# Nanobody variants against the HscB C-terminal domain-containing protein

The target is a bacterial co-chaperone HscB C-terminal oligomerisation domain-containing protein.

Target sequence: MLVEISPGEMIDKITILSIKSDMISDEDKLKNINYEHSILLKTRDKFLPQSPELEKLSFNLREINEKLWKIEDEIRDCENRKDFSKTFIDLARAVYITNDERSNIKREINLLLGSKLIEEKSYQSYQ

Starting nanobody sequence: EVQLVESGGGLVKPGGSLRLSCAASGFTLSRYNMAWFRQAPGKEREFVSAISRDGGTAYADSVKGRFTISRDNAKNSLYLQMNSLRAEDTAVYYCARPTKGYSPTKYNILEYWGQGTLVTVSS

Co-folded model of the target and the binder:
């Protein structure tokens, strides 16, 4: 399926599942997380051209998603204490800023792999 | 017991190449983010390269384009291919594993370290 899955969205989900697998302790949830993660890794390895550029973007996307995970945990702690001070506002702003960075990295992955997929499609011309 | 054992260091002339190896035991290497750090004489340990659990990679600016991190899951080993070596690359190189779920790029998050392997770049 060369056209139906955004590469940036696939890599994003792979990194999120990896973080969940590291952070969640519920065994039933872990089974589901690990299964979906393994399937997406196989799909990535089968269909996405590998490159140092993709490795770097994948690393950066994982780092952004780890940052989001931690920010959202801190916001949840503030909610539980009903602490809506400057700290809460700073965390809420950090979510928006960090999601913008996440979106930019996903776009870069799509552009990188869109070019490579177009090159491969041109090589295998269909008539 | 978690162990990390580095090898492959040595004396090399500027412009030369070395391949460092890190054999891991006591854990499945591919389930963790892993890193290489180095410490030059009189300096603090500094980040060199990392590979995430998912296969993403990062490099310090000083080594980009010259060093390549990789791993071999069947051998449970991490590698650092070092090309175009310079005198400033002289250091003890350490293989390291962060606490699970933490970024491997920060020194004070790294839970396990090897004993190091010395790389000397000299004419």
């Amino acid at each position: 399926m060369l056209v139906e899955i955004s590469p940036g969205e696939m890599i994003d989900k792979i990194t999120i599942l990896s973080i969940k697998s590291d952070m969640i302790s519920d065994e039933d949830k872990l089974k589901n997380i690990n299964y979906e993660h393994s399937i997406l890794l196989k799909t990535r390895d089968k269909f996405l051209p590998q490159s140092p550029e993709l490795e770097k973007l994948s690393f950066n996307l994982r780092e952004i998603n780890e940052k989001l995970w931690k920010i959202e945990d801190e916001i949840r702690d503030c909610e539980n204490r009903k602490d809506f001070s400057k700290t809460f506002i700073d965390l809420a702003r950090a979510v928006y800023i960090t999601n913008d960075e996440r979106s930019n990295i996903k776009r870069e992955i799509n552009l990188l792999l869109g070019s490579k997929l177009i090159e491969e499609k041109s090589y295998q011309s269909y008539q | 017991e978690v162990q990390l054992v580095e090898s492959g260091g040595g004396l090399v002339k500027p412009g030369g190449s070395l391949r460092l190896s890190c054999a891991a035991s006591g854990f499945t290497l591919s389930r963790y983010n892993m890193a290489w750090f180095r410490q030059a004489p009189g300096k603090e340990r500094e980040f060199v390269s990392a590979i995430s659990r998912d296969g993403g990679t990062a490099y310090a600016d000083s080594v980009k384009g010259r060093f390549t991190i990789s791993r071999d899951n069947a051998k449970n080993s991490l590698y650092l291919q070092m090309n175009s070596l310079r005198a400033e690359d002289t250091a003890v190189y350490y293989c390291a594993r962060p606490t699970k779920g933490y970024s491997p790029t920060k020194y004070n998050i790294l839970e396990y370290w090897g004993q190091g392997t010395l790389v000397t770049v000299s004419s």

All structures here were predicted, and every outcome was computed from them rather than measured.

## CDR3 and its surroundings

The first candidate carried S103N in the nanobody's CDR3 loop (numbering runs sequentially along each chain). In the starting design, which served as the initial baseline, S103 formed a hydrogen bond with target E63. The change was predicted to be severely damaging. No reliable complex emerged, so the new contacts were unknown, but the longer asparagine may have fitted poorly where a small hydroxyl had sat.

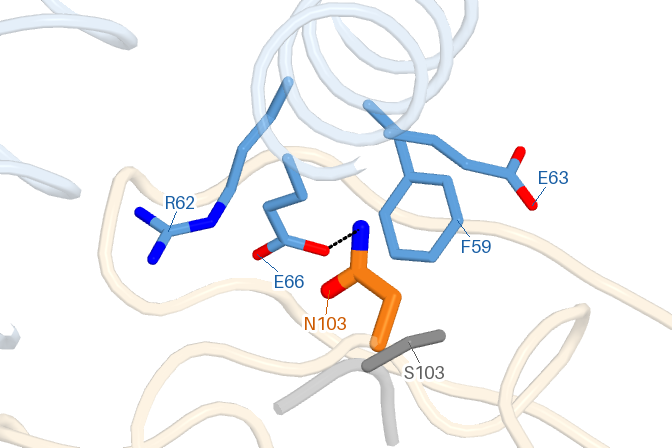
S103N is shown with the old side chain in gray, the new one in orange and target F59, R62, E63 and E66 in blue. Throughout, dashed lines are the polar contacts of just the one model drawn; the text counts only contacts that most of the models share.

The next candidate combined K100H and G101E in CDR3. K100 had rested against target D22, while G101 had only grazed target D22, M23, R62 and E66. The calculation strongly disfavored the pair and could not place the nanobody with confidence. Removing a positive charge and adding a negative one near two acidic target residues plausibly caused repulsion, although the two effects were not separated.

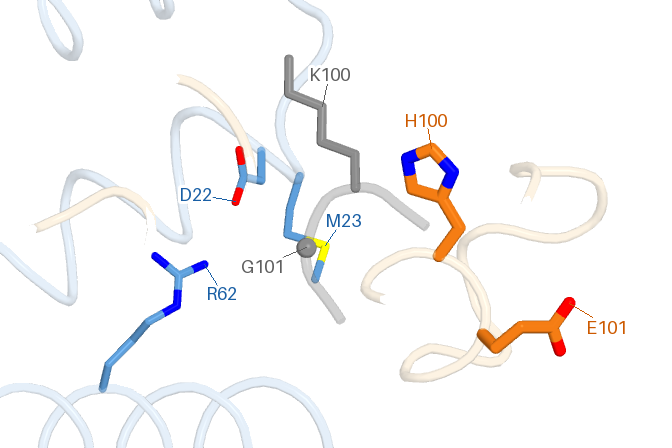
K100H and G101E are laid onto the baseline pose beside target D22, M23 and R62.

A50L in CDR2 was then paired with Y102G in CDR3. A50 had touched target F59, and Y102 had lain against target K70. Together, the changes were predicted to be highly damaging, and the binding mode became uncertain. Leucine may have crowded the target's aromatic ring, or glycine may have loosened the loop.

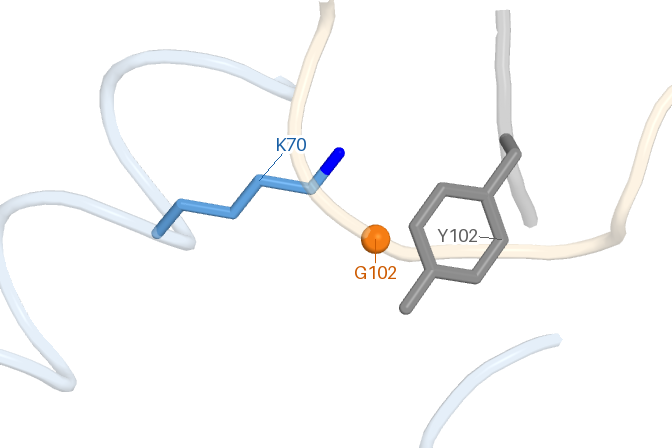
Y102G is superimposed on the baseline pose near target K70.

Another candidate joined Y102S with I109E, both in CDR3. These replaced the tyrosine that met target K70 and an isoleucine with no consistent target contact. The calculation favored this pair, and it became the baseline. S102 only brushed target E66, while E109 formed a salt bridge with target K70 and the nanobody's G101 backbone gained a hydrogen bond to target D22. A charged partner may have suited the lysine better than an aromatic ring, but neither change was tested alone.

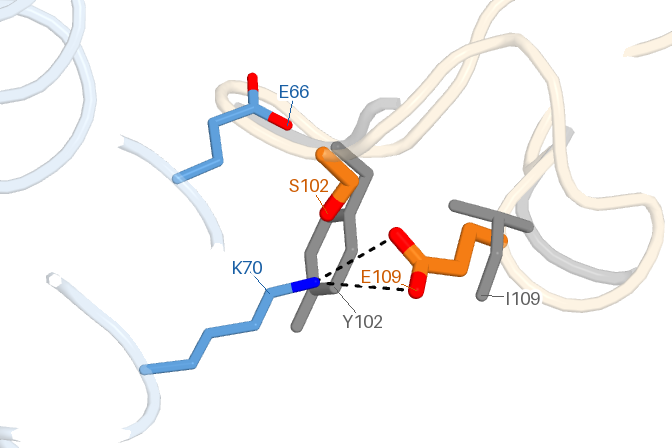
Y102S and I109E appear with target E66 and K70.

On that background, P104G removed a CDR3 proline that had leaned on target F59. This was predicted to be advantageous, so it was carried forward with Y102S and I109E. G104 made no lasting target contact, but its neighbors changed partners. Nanobody K100 gained a salt bridge to target D22, and both S102 and the G101 backbone formed hydrogen bonds with target K70. In exchange, the nanobody lost the E109 salt bridge and the hydrogen bonds from G101 to target D22 and from R53 to target S21. Releasing the proline's backbone constraint probably let the loop settle differently.

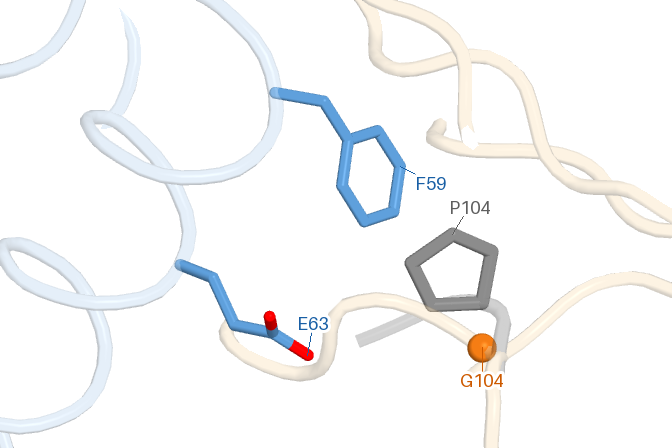
P104G is shown next to target F59 and E63.

## CDR1 and CDR2 along the target helices

R31E in CDR1 and R53T in CDR2 replaced two arginines at once. R31 had made only glancing contact with target S21 and D22. R53 had lain against target S18, hydrogen-bonded to its backbone and formed a salt bridge with target D22. The candidate was heavily disfavored by the calculation and gave no dependable pose. Losing the R53 contacts was a likely cause, though a new acid near target D22 could also have contributed.

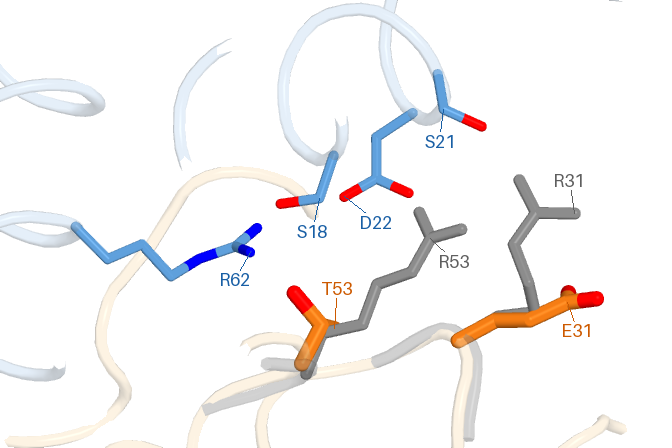
R31E and R53T are overlaid on the baseline pose with target S18, S21, D22 and R62.

D54Y put an aromatic ring into CDR2. The aspartate had touched target I14 and T15, hydrogen-bonded to target S18 and H37, and formed a salt bridge with target R62, while its backbone bonded to target R44. The change was predicted to be very damaging. No convincing complex was found, perhaps because tyrosine was too large for the site and could not reproduce the carboxylate's polar network.

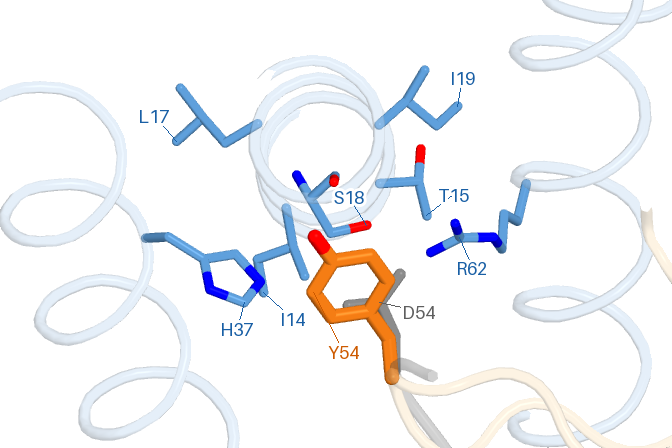
D54Y is placed on the baseline pose among target I14, T15, S18, H37 and R62.

The following candidate combined G56M in CDR2 with S103T in CDR3. G56 had skimmed target E55, S58 and F59. S103 by now sat against target F59 and E63, with a hydrogen bond to E63 and another from its backbone to target E66. The calculation strongly disfavored the combination, leaving the nanobody's position unresolved. Both changes added bulk close to the same target helix, and either could have disturbed the fit.

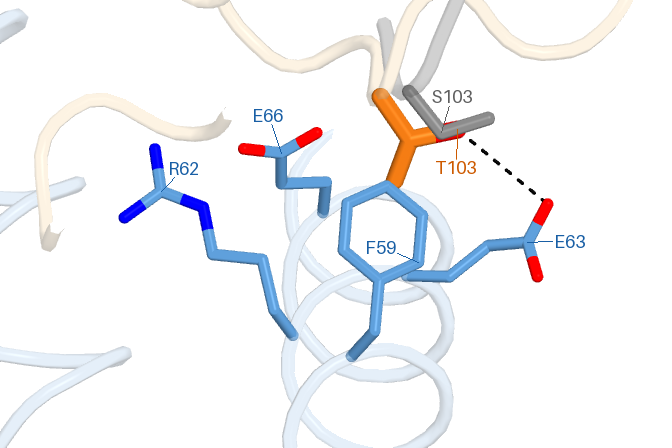
S103T is shown with target F59, R62, E63 and E66.

## Loop contacts around target D22, H37 and K70

G101H added a side chain to the CDR3 glycine whose backbone had hydrogen-bonded to target K70. It was predicted to be damaging. H101 reached target M23, and nanobody R53 regained its bond to target S21. However, neither position 101 nor S102 still bonded to target K70, and nanobody D54 lost its bond to target H37. Accommodating the ring apparently shifted the loops at a cost that the new contacts did not repay.

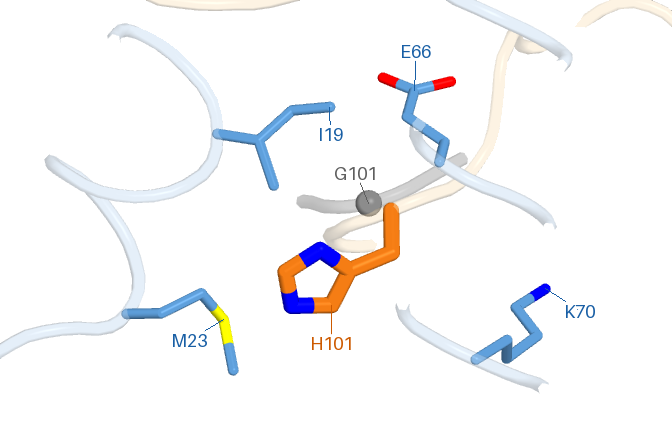
G101H appears beside target I19, M23, E66 and K70.

Next, K100I replaced the CDR3 lysine that had rested on target D22 and formed a salt bridge with it. This candidate was sharply disfavored by the calculation and yielded no trustworthy arrangement. A branched hydrocarbon was probably a poor substitute for a flexible, positive side chain beside an acid.

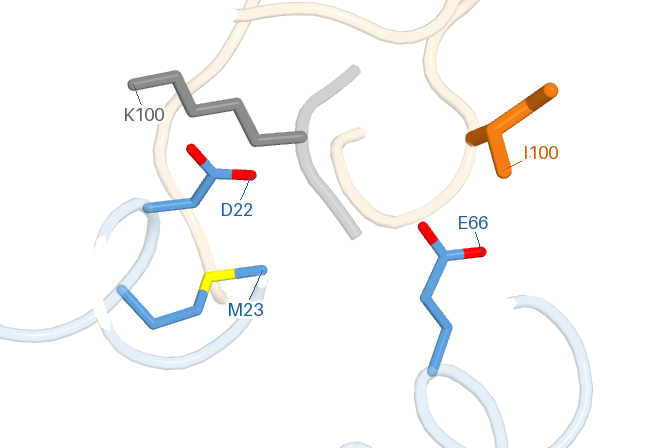
K100I is laid onto the baseline pose near target D22, M23 and E66.

D54W returned to the CDR2 aspartate that contacted target I14, T15, S18, H37, R44 and R62. Tryptophan was predicted to be severely damaging, and its contacts could not be assigned. As with tyrosine, a large neutral ring seemed unable to replace a compact charged group with several polar partners.

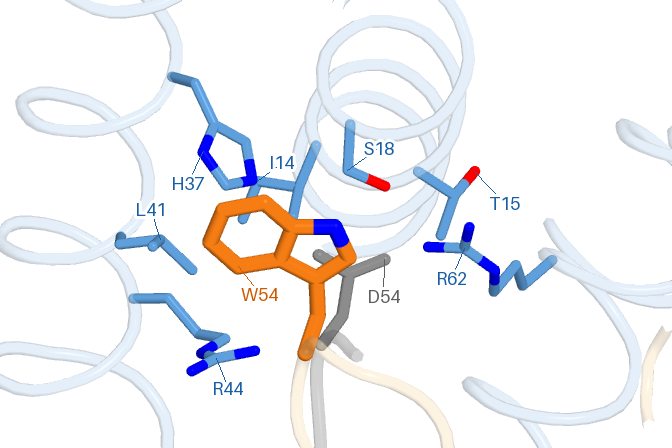
D54W is overlaid on the baseline pose among target I14, S18, H37, L41, R44 and R62.

S102E and T105N came together in CDR3, where S102 had hydrogen-bonded to target K70 and T105 had touched target F59. The calculation weighed heavily against the pair, and no clear pose remained. Glutamate might have paired with the lysine, but it also brought negative charge near target E66, while asparagine removed a methyl group beside target F59. Either could have been responsible.

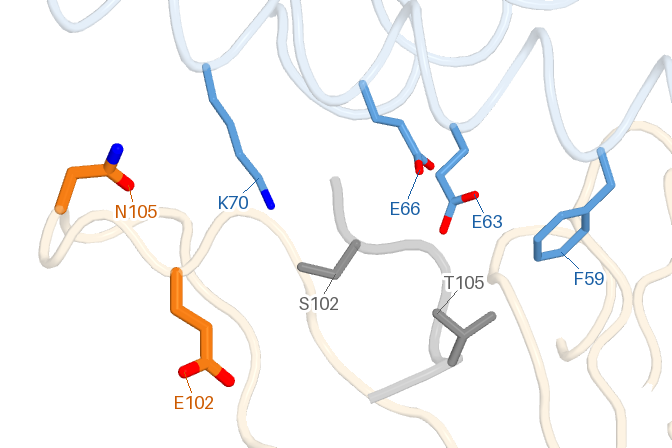
S102E and T105N are superimposed on the baseline pose with target F59, E63, E66 and K70.

## The helix face bearing target F59 and R62

A58K lengthened a CDR2 residue that had sat against target F59. The change was predicted to be tolerated, with about the same outcome as the baseline, and was not kept. K58 preserved that contact and added a salt bridge to target E63. Elsewhere in the nanobody, R53 gained a hydrogen bond to target S21 but lost its packing against target S18, N33 lost its bond to target R62, and K100 lost its salt bridge to target D22. The gains and losses may simply have cancelled.

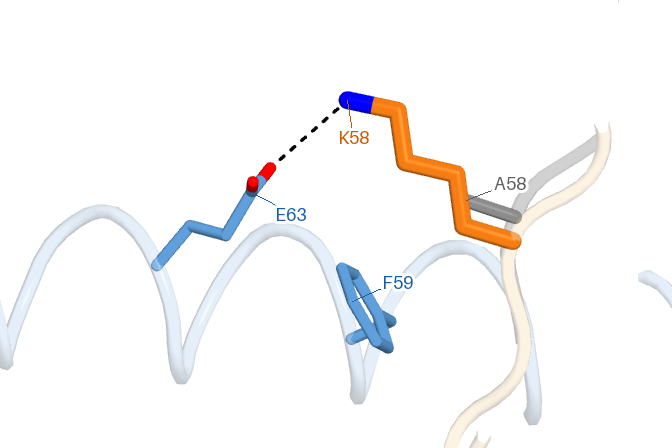
A58K is shown alongside target F59 and E63.

In CDR1, N33D turned an amide that had hydrogen-bonded to target R62 and E66 into an acid. The calculation disfavored it. D33 formed a salt bridge with target R62 but lay close to the like charge of target E66. Nanobody D54 and K100 both lost their salt bridges, and the G101 backbone switched from target K70 to D22. The new acid may have competed with D54 for the arginine while being repelled by the glutamate.

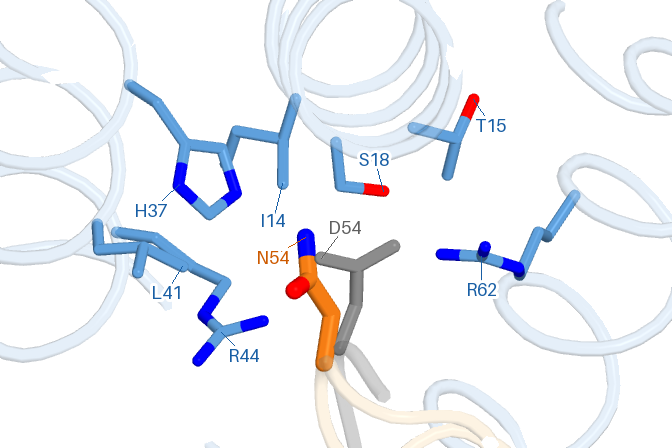
N33D appears with target R62 and E66.

S103F replaced the CDR3 serine that nestled against target F59 and hydrogen-bonded to target E63 and E66. It was predicted to be highly damaging, with no credible placement of the nanobody. Phenylalanine removed the hydroxyl and added considerable bulk. Together with the asparagine and threonine candidates, this suggested a tight space, although threonine was never tested alone.

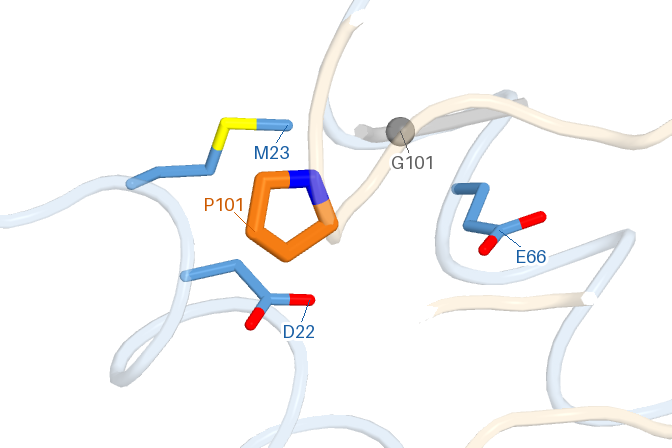
G101P, a separate change in the same loop, is laid onto the baseline pose near target D22, M23 and E66.



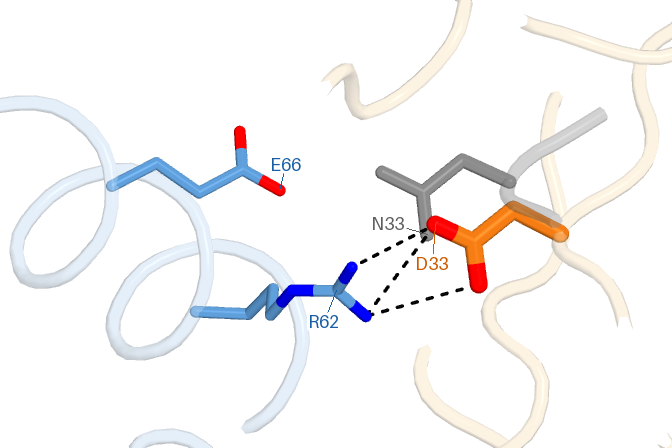
N33D is shown beside target R62 and E66.



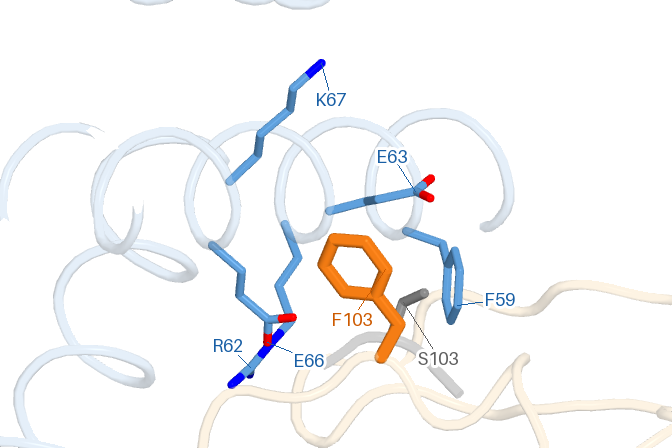
S103F is shown among target F59, R62, E63, E66 and K67.

S52D introduced an acid at a CDR2 serine that had touched target F59. The calculation favored it, and it joined the baseline. D52 lay against both target F59 and R62, and nanobody D54 gained contact with target L41. Meanwhile, nanobody N33 lost its hydrogen bonds to target R62 and E66, and R53 lost its bond to the target S18 backbone. Negative charge near the arginine may have helped, although D52 showed no salt bridge.

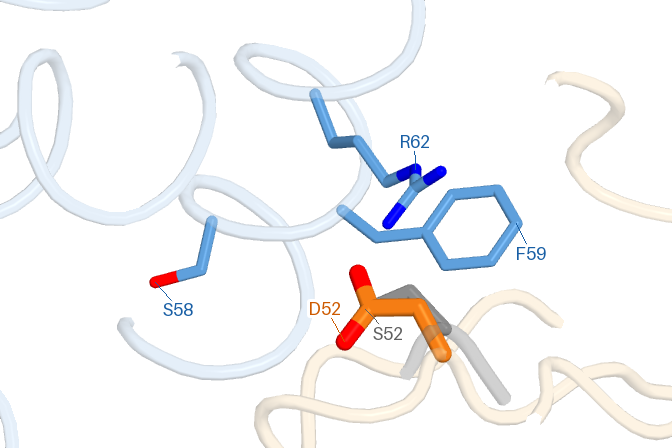
S52D is shown with target S58, F59 and R62.

## The interface as a whole

The best design carried S52D, Y102S, P104G and I109E. The calculation strongly favored it over the start, and its interface was predicted with confidence.

Final nanobody sequence: EVQLVESGGGLVKPGGSLRLSCAASGFTLSRYNMAWFRQAPGKEREFVSAIDRDGGTAYADSVKGRFTISRDNAKNSLYLQMNSLRAEDTAVYYCARPTKGSSGTKYNELEYWGQGTLVTVSS

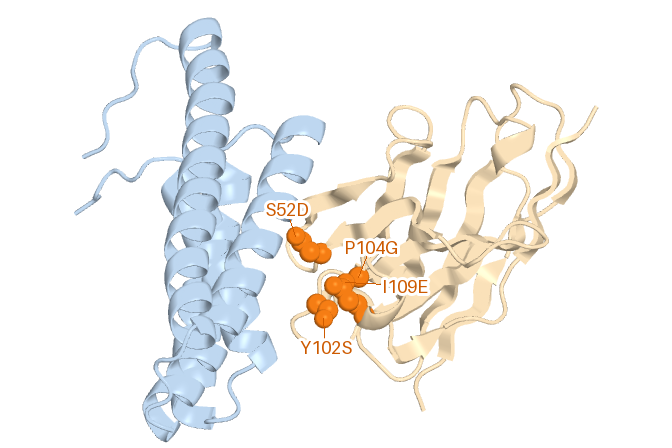
The whole complex is shown with the target in pale blue, the nanobody in pale orange and the side chains that differ from the start as orange spheres.

The predictions favored a binder anchored through CDR2. Position 54 called for aspartate, which in the final model hydrogen-bonded to target S18, H37 and, through its backbone, R44. Even the similarly sized D54N was predicted to be severely damaging, suggesting that charge mattered. Nanobody R53 supplied a positive partner for target D22, D52 lay against target R62, and T57 hydrogen-bonded to target E55. Compact side chains at nanobody positions 50, 52, 58, 103 and 105 surrounded target F59, with lysine also tolerated at 58.

In CDR3, the predictions favored lysine at 100 beside target D22, serine at 103 facing target E63, and glycine at 101 and 104. G101P was strongly disfavored, plausibly because proline restricts the backbone. Serine at 102 and glutamate at 109 were supported only as a pair. The changes to avoid were replacing D54, enlarging positions 101 or 103, removing positive charge near target D22, and placing an acid close to target E66.